# Nanobody substitutions against yeast YMR310C

The target is the putative methyltransferase YMR310C from Saccharomyces cerevisiae: MSSTRKFKKVEKPLSQTRHYSLCIPTTLVSDCRNLSQITHKVYQVAKFASLFNVSEVVILEDNSQVDATKKKISTAKLILALLQYFVTPPYLRNTVFNEKFRPYLTAASKLPRLSTLPFTRYQKQDHGRYREGLTIKMQKPTLARKKIGKVFKQTKYINIGKSKALALQSQLVPINARVTIDTITRKIVSPQEAYGDFTGLDSQYGYYTRIASSFTDLFMKGPLKEGYTQSVYVPLTTRDTSIPELSSLPTAETNPHILLVFSTWDTLARAFKLDQDQFVDCQGPQEFFDAQLPCPVSNSDVADAIPMTLTTLSTVF

The starting nanobody, numbered sequentially along its chain, is: DVQLVESGGGLVQPGGSLRLSCAASGFTFSNYAVGWFRQAPGKEREFIGAIKGSGRSAFYADSEKGRFTISRDNSKNTLYLQMNSLRPEDTAVYYCAAQREGNMKPSGYDYWGQGTLVTVSS

The two are predicted to dock like this:
């Protein structure tokens, strides 16, 4: 799991486009037998989330599943750490991830870098003006009476994977945060300003990630202050529900944020039932969705359904 | 032409009760899910709960611990919030909001009232 600080909810995304959040259940990896298979499944999710500039990946925790594969870390936390790893610049990985997580990341280090991420390209095409960095501690200035070891909670110094930290021109920021830097002006910039068509929700390049501990947390604890504009069910098996078929999406100019929930109905029903104390006379999970899409392929895997669904949304809607 | 107007706010002692109303006009009220939100000074706006157009299905944020009840009267185009066992931390501006019927979610509301202030103090 990444140790970086999470920022507060944002008022709205940094770029004006259709923003997608993907909800994936922990059952994504229920048929995986080892860390390598889990890692590869999560890699597929990260790959297509990055390819389609997805703003957020939300992990819906299914606590009814027996965690037979790992001992010290939950399945949700493992998926979270892997998703964060794949969007972490290689030069920051040893700093961002604690040594205790190294055993969980061994298979991930062997997988190809995601070439759609500007900071992971092997070819030197960005010329280094913009870099991803990690804010790092600094000590209070030395005075006639100094206190050794006292550390500011804010900093001007950024680890950009070079031998020397970059000093921000006139800005102090919280320590241990991912940021995008203009190395010429020495200012924090948005990922959109630095790289163009990025649609992220934070001051770092890559999708935002979170764990939804419950069905209601999925809808209530999103990264945007105004929440999701639409919530769309994407079934993994053919099933008759009362949710209307998706007919249209809001235009990009309205800056919509669309939650796509990739799940079986049984997973949603279990999560819904656990939150029953928050409901009065609710008929089921269907009451939280504006629309549904057709099942992309009968008995779809989440990792396959994601690119099929996102392609359909980009070409048909 | 769509309007949502909250009323019933005011000063109340801790442990007291208060009933807020929200009058709706300019749309077919029964076709909309409606909900209550609040915003305390210096805090983010917080979802309280919502009720479906039919008036039967409701969803509450866990933080209220059963102290608040949302109801609606479609014949009067009115949404209600009954608040019991009020505490000083319930001091906030309370807003009603409406969204086109389709689901009962804590976000995606299209229409908002101006708010009514509730102050809980001894």
């Amino acid at each position: 799991m990444s140790s970086t600080r999470k920022f507060k909810k944002v008022e709205k995304p940094l770029s004006q486009t259709r923003h997608y959040s993907l909800c994936i259940p922990t059952t994504l990896v229920s048929d995986c037998r080892n860390l390598s298979q889990i890692t590869h499944k999560v890699y597929q999710v990260a790959k297509f989330a990055s390819l389609f500039n997805v703003s957020e990946v939300v992990i819906l925790e299914d606590n009814s599943q027996v965690d037979a594969t790992k001992k010290k870390i939950s399945t949700a936390k493992l998926i979270l750490a892997l998703l964060q790893y794949f969007v972490t610049p290689p030069y920051l990985r040893n700093t961002v991830f604690n040594e205790k997580f190294r055993p969980y990341l061994t298979a991930a280090s062997k997988l190809p870098r995601l070439s759609t991420l500007p900071f992971t390209r092997y070819q030197k095409q960005d010329h280094g003006r913009y870099r991803e960095g990690l804010t790092i501690k600094m000590q209070k200035p030395t005075l006639a009476r100094k206190k050794i070891g006292k550390v500011f909670k804010q900093t001007k110094y950024i680890n950009i994977g070079k031998s020397k930290a970059l000093a921000l021109q006139s800005q102090l920021v919280p320590i241990n945060a991912r940021v995008t830097i203009d190395t010429i002006t020495r200012k924090i910039v948005s990922p959109q300003e630095a790289y163009g068509d990025f649609t992220g929700l934070d001051s770092q390049y890559g999708y935002y990630t979170r764990i939804a501990s419950s069905f209601t947390d999925l809808f209530m604890k999103g990264p945007l202050k105004e929440g999701y504009t639409q919530s769309v069910y994407v079934p993994l098996t053919t099933r008759d529900t009362s949710i209307p078929e998706l007919s249209s999406l809001p235009t990009a100019e309205t800056n919509p944020h669309i939650l796509l929930v990739f799940s079986t109905w049984d997973t949603l029903a279990r999560a819904f039932k656990l939150d029953q104390d928050q409901f009065v006379d609710c008929q089921g999970p269907q009451e939280f969705f504006d629309a549904q899409l057709p099942c992309p392929v009968s008995n779809s895997d989440v990792a396959d359904a994601i690119p099929m669904t996102l392609t359909t949304l980009s070409t048909v809607f | 032409d769509v309007q949502l107007v909250e009323s019933g706010g005011g000063l109340v002692q801790p442990g007291g009760s208060l009933r807020l109303s929200c009058a709706a006009s300019g749309f077919t009220f029964s076709n909309y899910a409606v909900g209550w939100f609040r915003q305390a000074p210096g805090k983010e706006r917080e979802f309280i709960g919502a009720i479906k157009g039919s008036g039967r299905s409701a969803f509450y944020a866990d933080s209220e611990k059963g102290r608040f009840t949302i109801s609606r009267d479609n014949s009067k185009n009115t949404l209600y919030l009954q608040m019991n066992s009020l505490r000083p931390e319930d001091t906030a501006v309370y807003y009603c909001a409406a969204q086109r019927e389709g689901n009962m979610k804590p976000s995606g509301y299209d229409y908002w009232g101006q708010g009514t202030l509730v102050t809980v103090s001894s």

All structures and binding outcomes here are computed, not measured.

1. Should you prioritize a binder with Arg56 to Tyr, Gly102 to Ile and Lys105 to Ile? In CDR2, Arg56 grazes target Val280 and Asp281. In CDR3, Gly102 has no lasting contact, while Lys105 forms a salt bridge with target Asp290 and hydrogen-bonds to the Thr229 backbone. No, predicted binding falls sharply. The variant has no reliable pose; losing the salt bridge is one plausible cause.

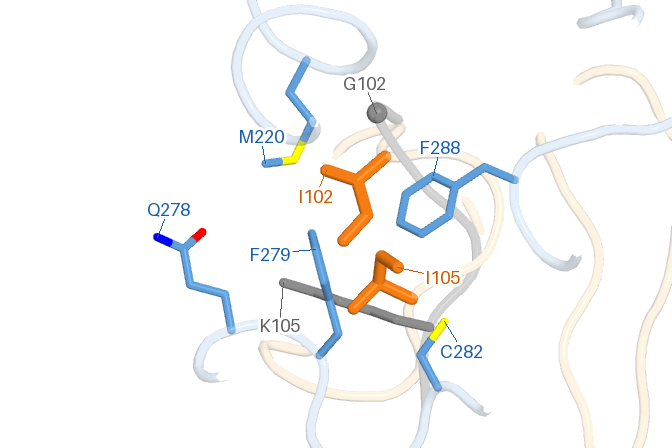
Lys105 to Ile and Gly102 to Ile, with the old binder overlaid on the new pose, old side chains gray, new ones orange and target residues, including Met220 and Phe288, blue. Only one of the repeated predictions is pictured each time, with dashes for its possible hydrogen bonds; the description keeps to bonds found in a majority of the models.

2. What do Arg56 to Gln, Ser57 to Asn and Pro106 to Phe do to binding? Beside the peripheral Arg56, Ser57 rests against target Cys282 and hydrogen-bonds to Glu287 and the Asp281 backbone. Pro106, in CDR3, sits on target Phe219 and Met220. Predicted binding is greatly reduced. No convincing complex forms, and either well-connected position could be responsible.

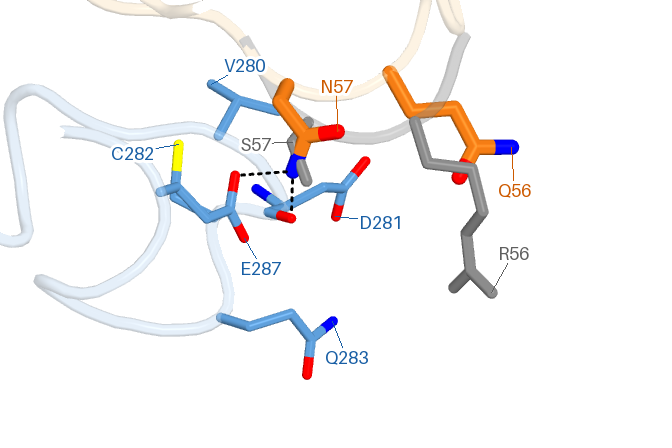
Ser57 to Asn and Arg56 to Gln, with target Val280, Asp281, Cys282 and Glu287.

3. Is combining Ser57 to Asn, Pro106 to Trp and Ser107 to Tyr an upgrade? Ser57 and Pro106 hold the contacts just described, and Ser107 lies against target Gly227 and hydrogen-bonds to the Tyr228 backbone. No, it is a large predicted downgrade. The pose is uncertain, perhaps because three compact residues give way to larger ones.

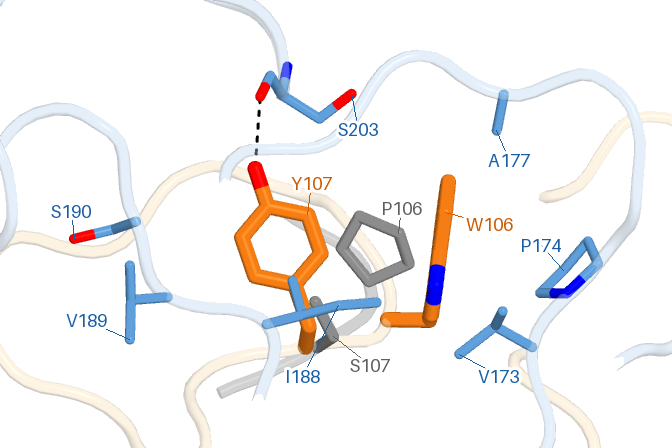
Ser107 to Tyr and Pro106 to Trp, with the old binder overlaid on the new pose and target Val173, Pro174 and Ile188.

4. How do Lys52 to Ser, Arg56 to Lys and Ala58 to Ile change affinity? Among these CDR2 residues, Lys52 forms a salt bridge with target Glu287, Arg56 brushes Val280 and Asp281, and Ala58 shares a backbone hydrogen bond with Val280. Predicted affinity rises, and this variant becomes the parent. Ile58 keeps the backbone bond and adds packing against Val280, which may outweigh the lost salt bridge, though the substitutions are not tested separately. Ser52 and Lys56 only skim the target. Elsewhere, binder Met104 meets target Phe288, binder Gly108 gains a backbone bond to target Tyr228, and binder Asp62 leaves target Gln278.

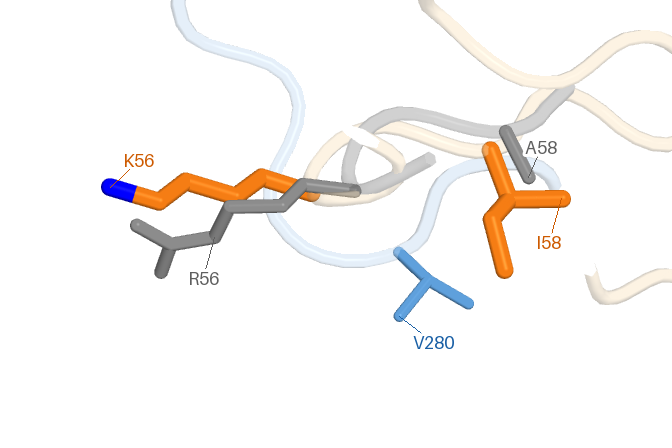
Ala58 to Ile and Arg56 to Lys, with target Val280.

5. What is the effect of Ser107 to Asn? The serine nestles against target Gly227 and bonds to the Tyr228 backbone. The prediction is strongly unfavourable. No dependable pose remains, suggesting that even a modestly longer polar side chain fits poorly against this target loop.

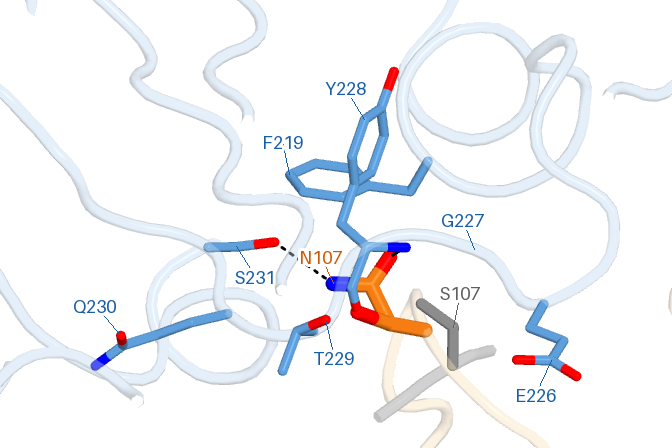
Ser107 to Asn, with target Gly227, Tyr228 and Thr229.

6. Tighter or looser after Ser52 to Lys and Lys105 to Gln? Ser52 hardly reaches target Glu287, while Lys105 lies against Asp290 and pairs with its charge. Much looser, the prediction says, with no settled pose. The starting design accommodates Lys52, so suspicion falls on Gln105, which removes the positive charge as isoleucine does in round 1.

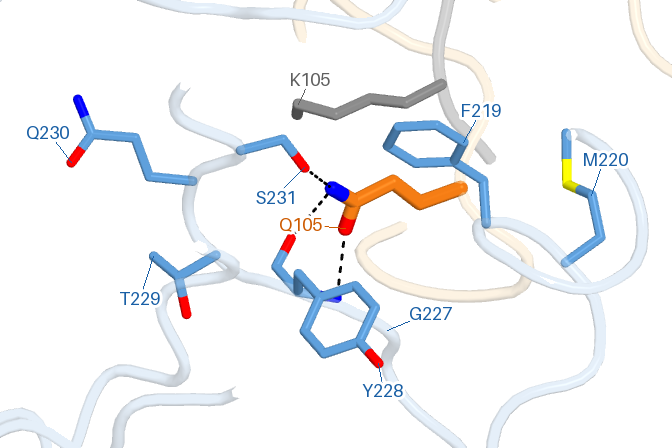
Lys105 to Gln, with target Phe219, Thr229 and Gln230.

7. Is Pro106 to Ser worth prioritizing? The proline ring rests on Phe219 and Met220 in a target helix. No, predicted binding drops steeply. The binder cannot be placed reliably. Serine probably suits this nonpolar patch poorly and leaves the loop more flexible. The aromatic replacements in rounds 2 and 3 also fare badly, though alongside other substitutions.

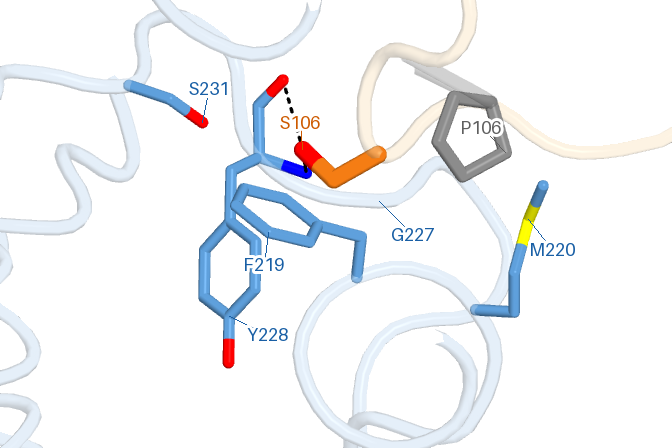
Pro106 to Ser, with target Phe219 and Met220.

8. What does Gly108 to Asn mean for binding? This CDR3 glycine pairs backbone to backbone with target Tyr228. Computed binding is much reduced. There is no trustworthy pose, and the close backbone approach may need glycine's small size or conformational freedom.

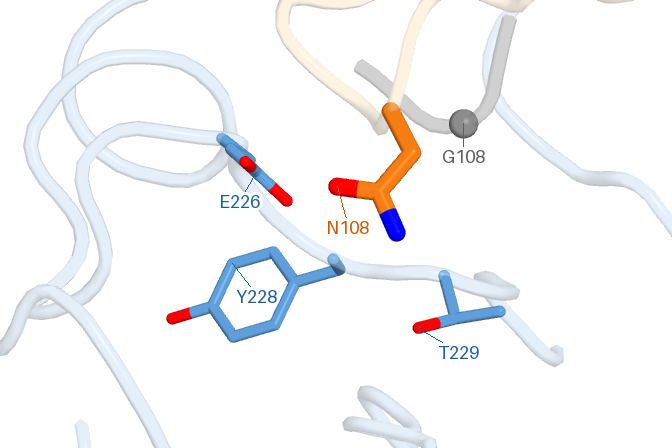
Gly108 to Asn, with target Glu226, Tyr228 and Thr229.

9. Is Asn103 to Ser an upgrade? In the parent's CDR3, Asn103 touches target Asp290 and hydrogen-bonds to it. Yes, it is a predicted upgrade and is carried forward. Ser103 keeps the hydrogen bond and sits against target Phe288. Binder Lys105 gains packing with target Phe219 and Gln230, and binder Lys65 with target Asp277. The shorter side chain may let the loop seat better.

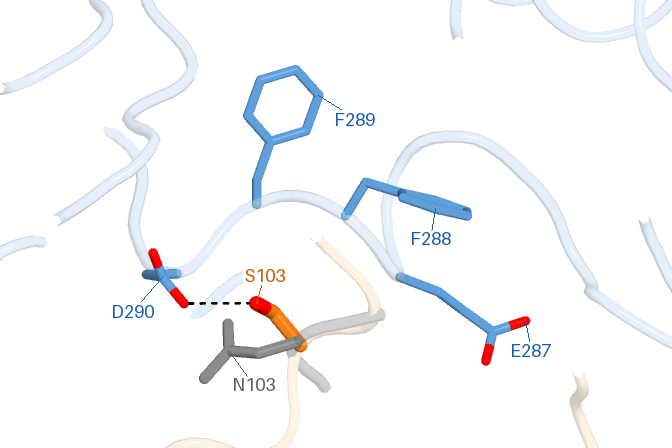
Asn103 to Ser, with target Phe288, Phe289 and Asp290.

10. How does Met104 to Lys change affinity? Met104 lies across target Glu287 and Phe288 and shares a backbone hydrogen bond with Glu287. Expected affinity falls a long way. No clear pose emerges. Despite the nearby glutamate, this site seems to prefer a nonpolar side chain, perhaps because burying a charge beside Phe288 is costly.

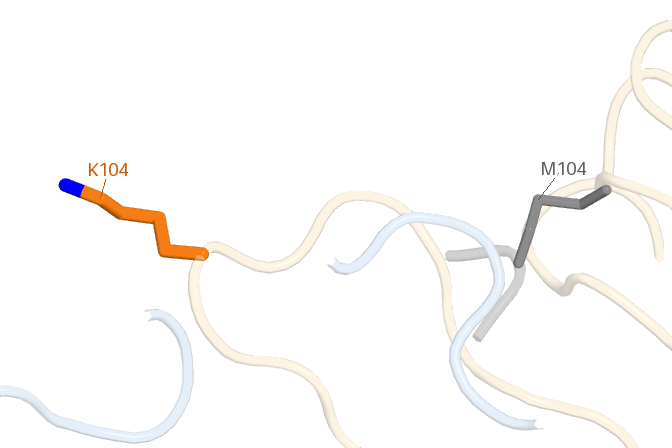
Met104 to Lys, with the old binder overlaid on the new pose and no target residue near enough to draw.

11. What effect do Phe59 to Thr and Gln99 to His have? Phe59, in CDR2, fits among target Thr216, Met220, Gln278, Phe279 and Phe288, while Gln99, in CDR3, just brushes Asp290. Modelled binding suffers badly. The complex is poorly defined, probably because threonine cannot fill the ring's largely hydrophobic pocket, although His99 may contribute.

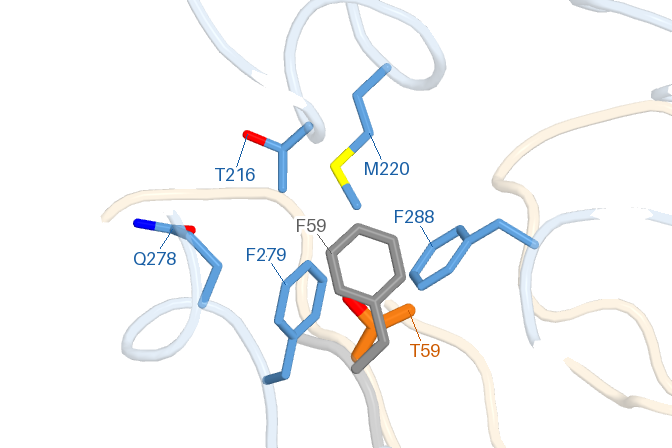
Phe59 to Thr, with target Thr216, Met220, Gln278, Phe279 and Phe288.

12. Tighter or looser after Glu101 to Phe and Met104 to Leu? In CDR3, Glu101 sits at the fringe of target Asp290, and Met104 covers Glu287 and Phe288. Binding is predicted to be tighter, making this the new parent. Phe101 lies against target Gln230 and Asp290, while Leu104 keeps methionine's packing and backbone bond. Added contact and the removal of a negative charge near Asp290 could explain the gain, but leucine may share the credit.

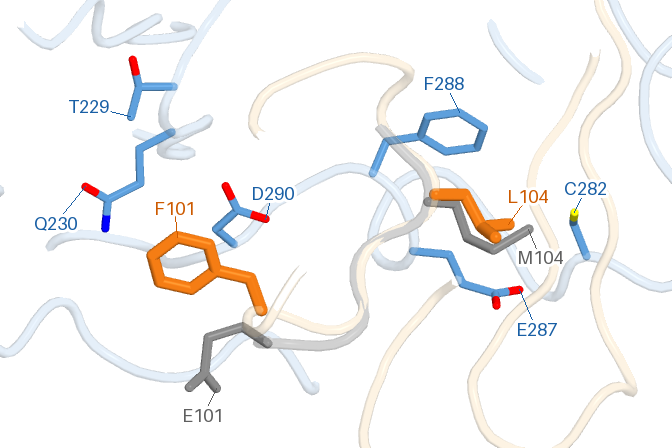
Met104 to Leu and Glu101 to Phe, with target Gln230, Glu287, Phe288 and Asp290.

13. Should Ser57 to Trp be a priority? The serine tucks against target Cys282, bonding to Glu287 and the Asp281 backbone. No, computed binding falls heavily. The pose is unreliable. Together with the asparagine variants in rounds 2 and 3, this suggests a tight space suited to a small hydroxyl side chain.

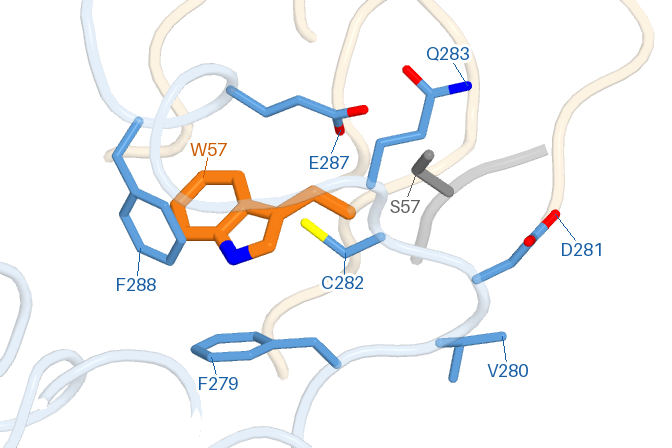
Ser57 to Trp, with target Asp281, Cys282 and Glu287.

14. What happens to binding with Lys56 to Phe and Phe101 to Glu? Lys56 lightly touches target Val280 and Asp281, and Phe101 rests on Gln230 and Asp290. Predicted binding is greatly reduced, with no credible pose. Glu101 removes the ring and returns a negative charge near Asp290, but earlier parents tolerate it. Phe56 may therefore matter too, though the contacts do not explain so large a drop.

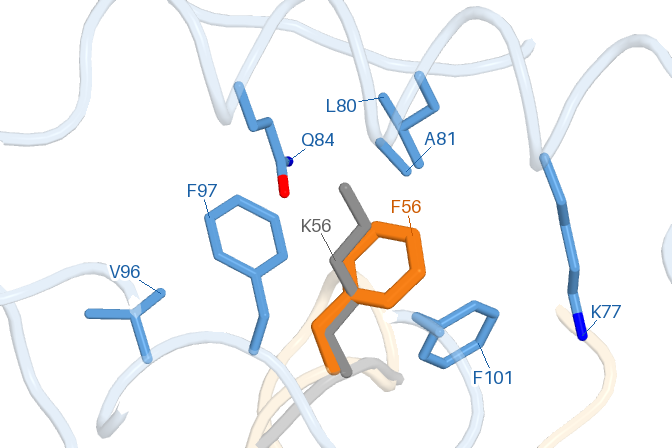
Lys56 to Phe, with the old binder overlaid on the new pose and target Leu80, Val96 and Phe97.

The best design comes from round 12 and carries Ser52, Lys56, Ile58, Phe101, Ser103 and Leu104. Its interface is modelled with confidence, and its predicted binding is far better than the starting design's.

Its sequence is: DVQLVESGGGLVQPGGSLRLSCAASGFTFSNYAVGWFRQAPGKEREFIGAISGSGKSIFYADSEKGRFTISRDNSKNTLYLQMNSLRPEDTAVYYCAAQRFGSLKPSGYDYWGQGTLVTVSS

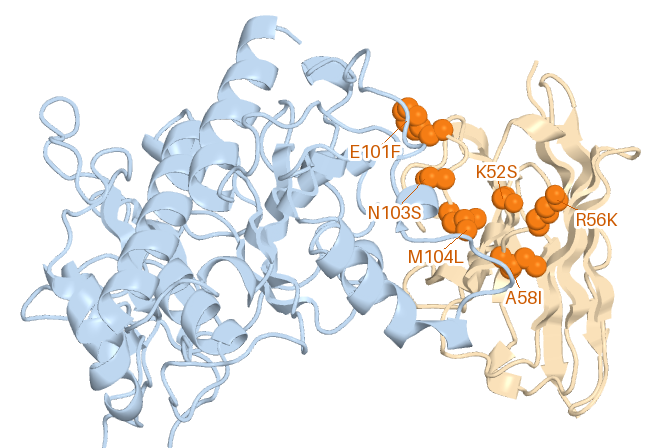
The whole final complex, with the target pale blue, the binder pale orange and side chains that differ from the start as orange spheres.

In the binder's CDR2, the predictions favor a small hydrogen-bonding Ser57 and an aromatic Phe59 in the pocket lined by target Met220, Phe279 and Phe288. Nonpolar Ile58 appears to suit target Val280. The framework adds contacts never varied here: binder Glu44, Arg45, Phe47 and Tyr60 meet target Lys225, Glu226, Met220 and Gln278, respectively.

In CDR3, they favor surrounding target Asp290 with a positive Lys105, a small polar Ser103 and, as tested together with Leu104, an aromatic Phe101. Binder position 104 suits a nonpolar chain against target Phe288, and Pro106 suits target Phe219 and Met220. Binder Ser107 and Gly108 should stay small to bond with the target's Tyr228 backbone. On the binder, the predictions argue against added bulk at 57, 107 or 108, replacing Pro106, putting lysine at 104, and probably losing the ring at 59 or the charge at 105.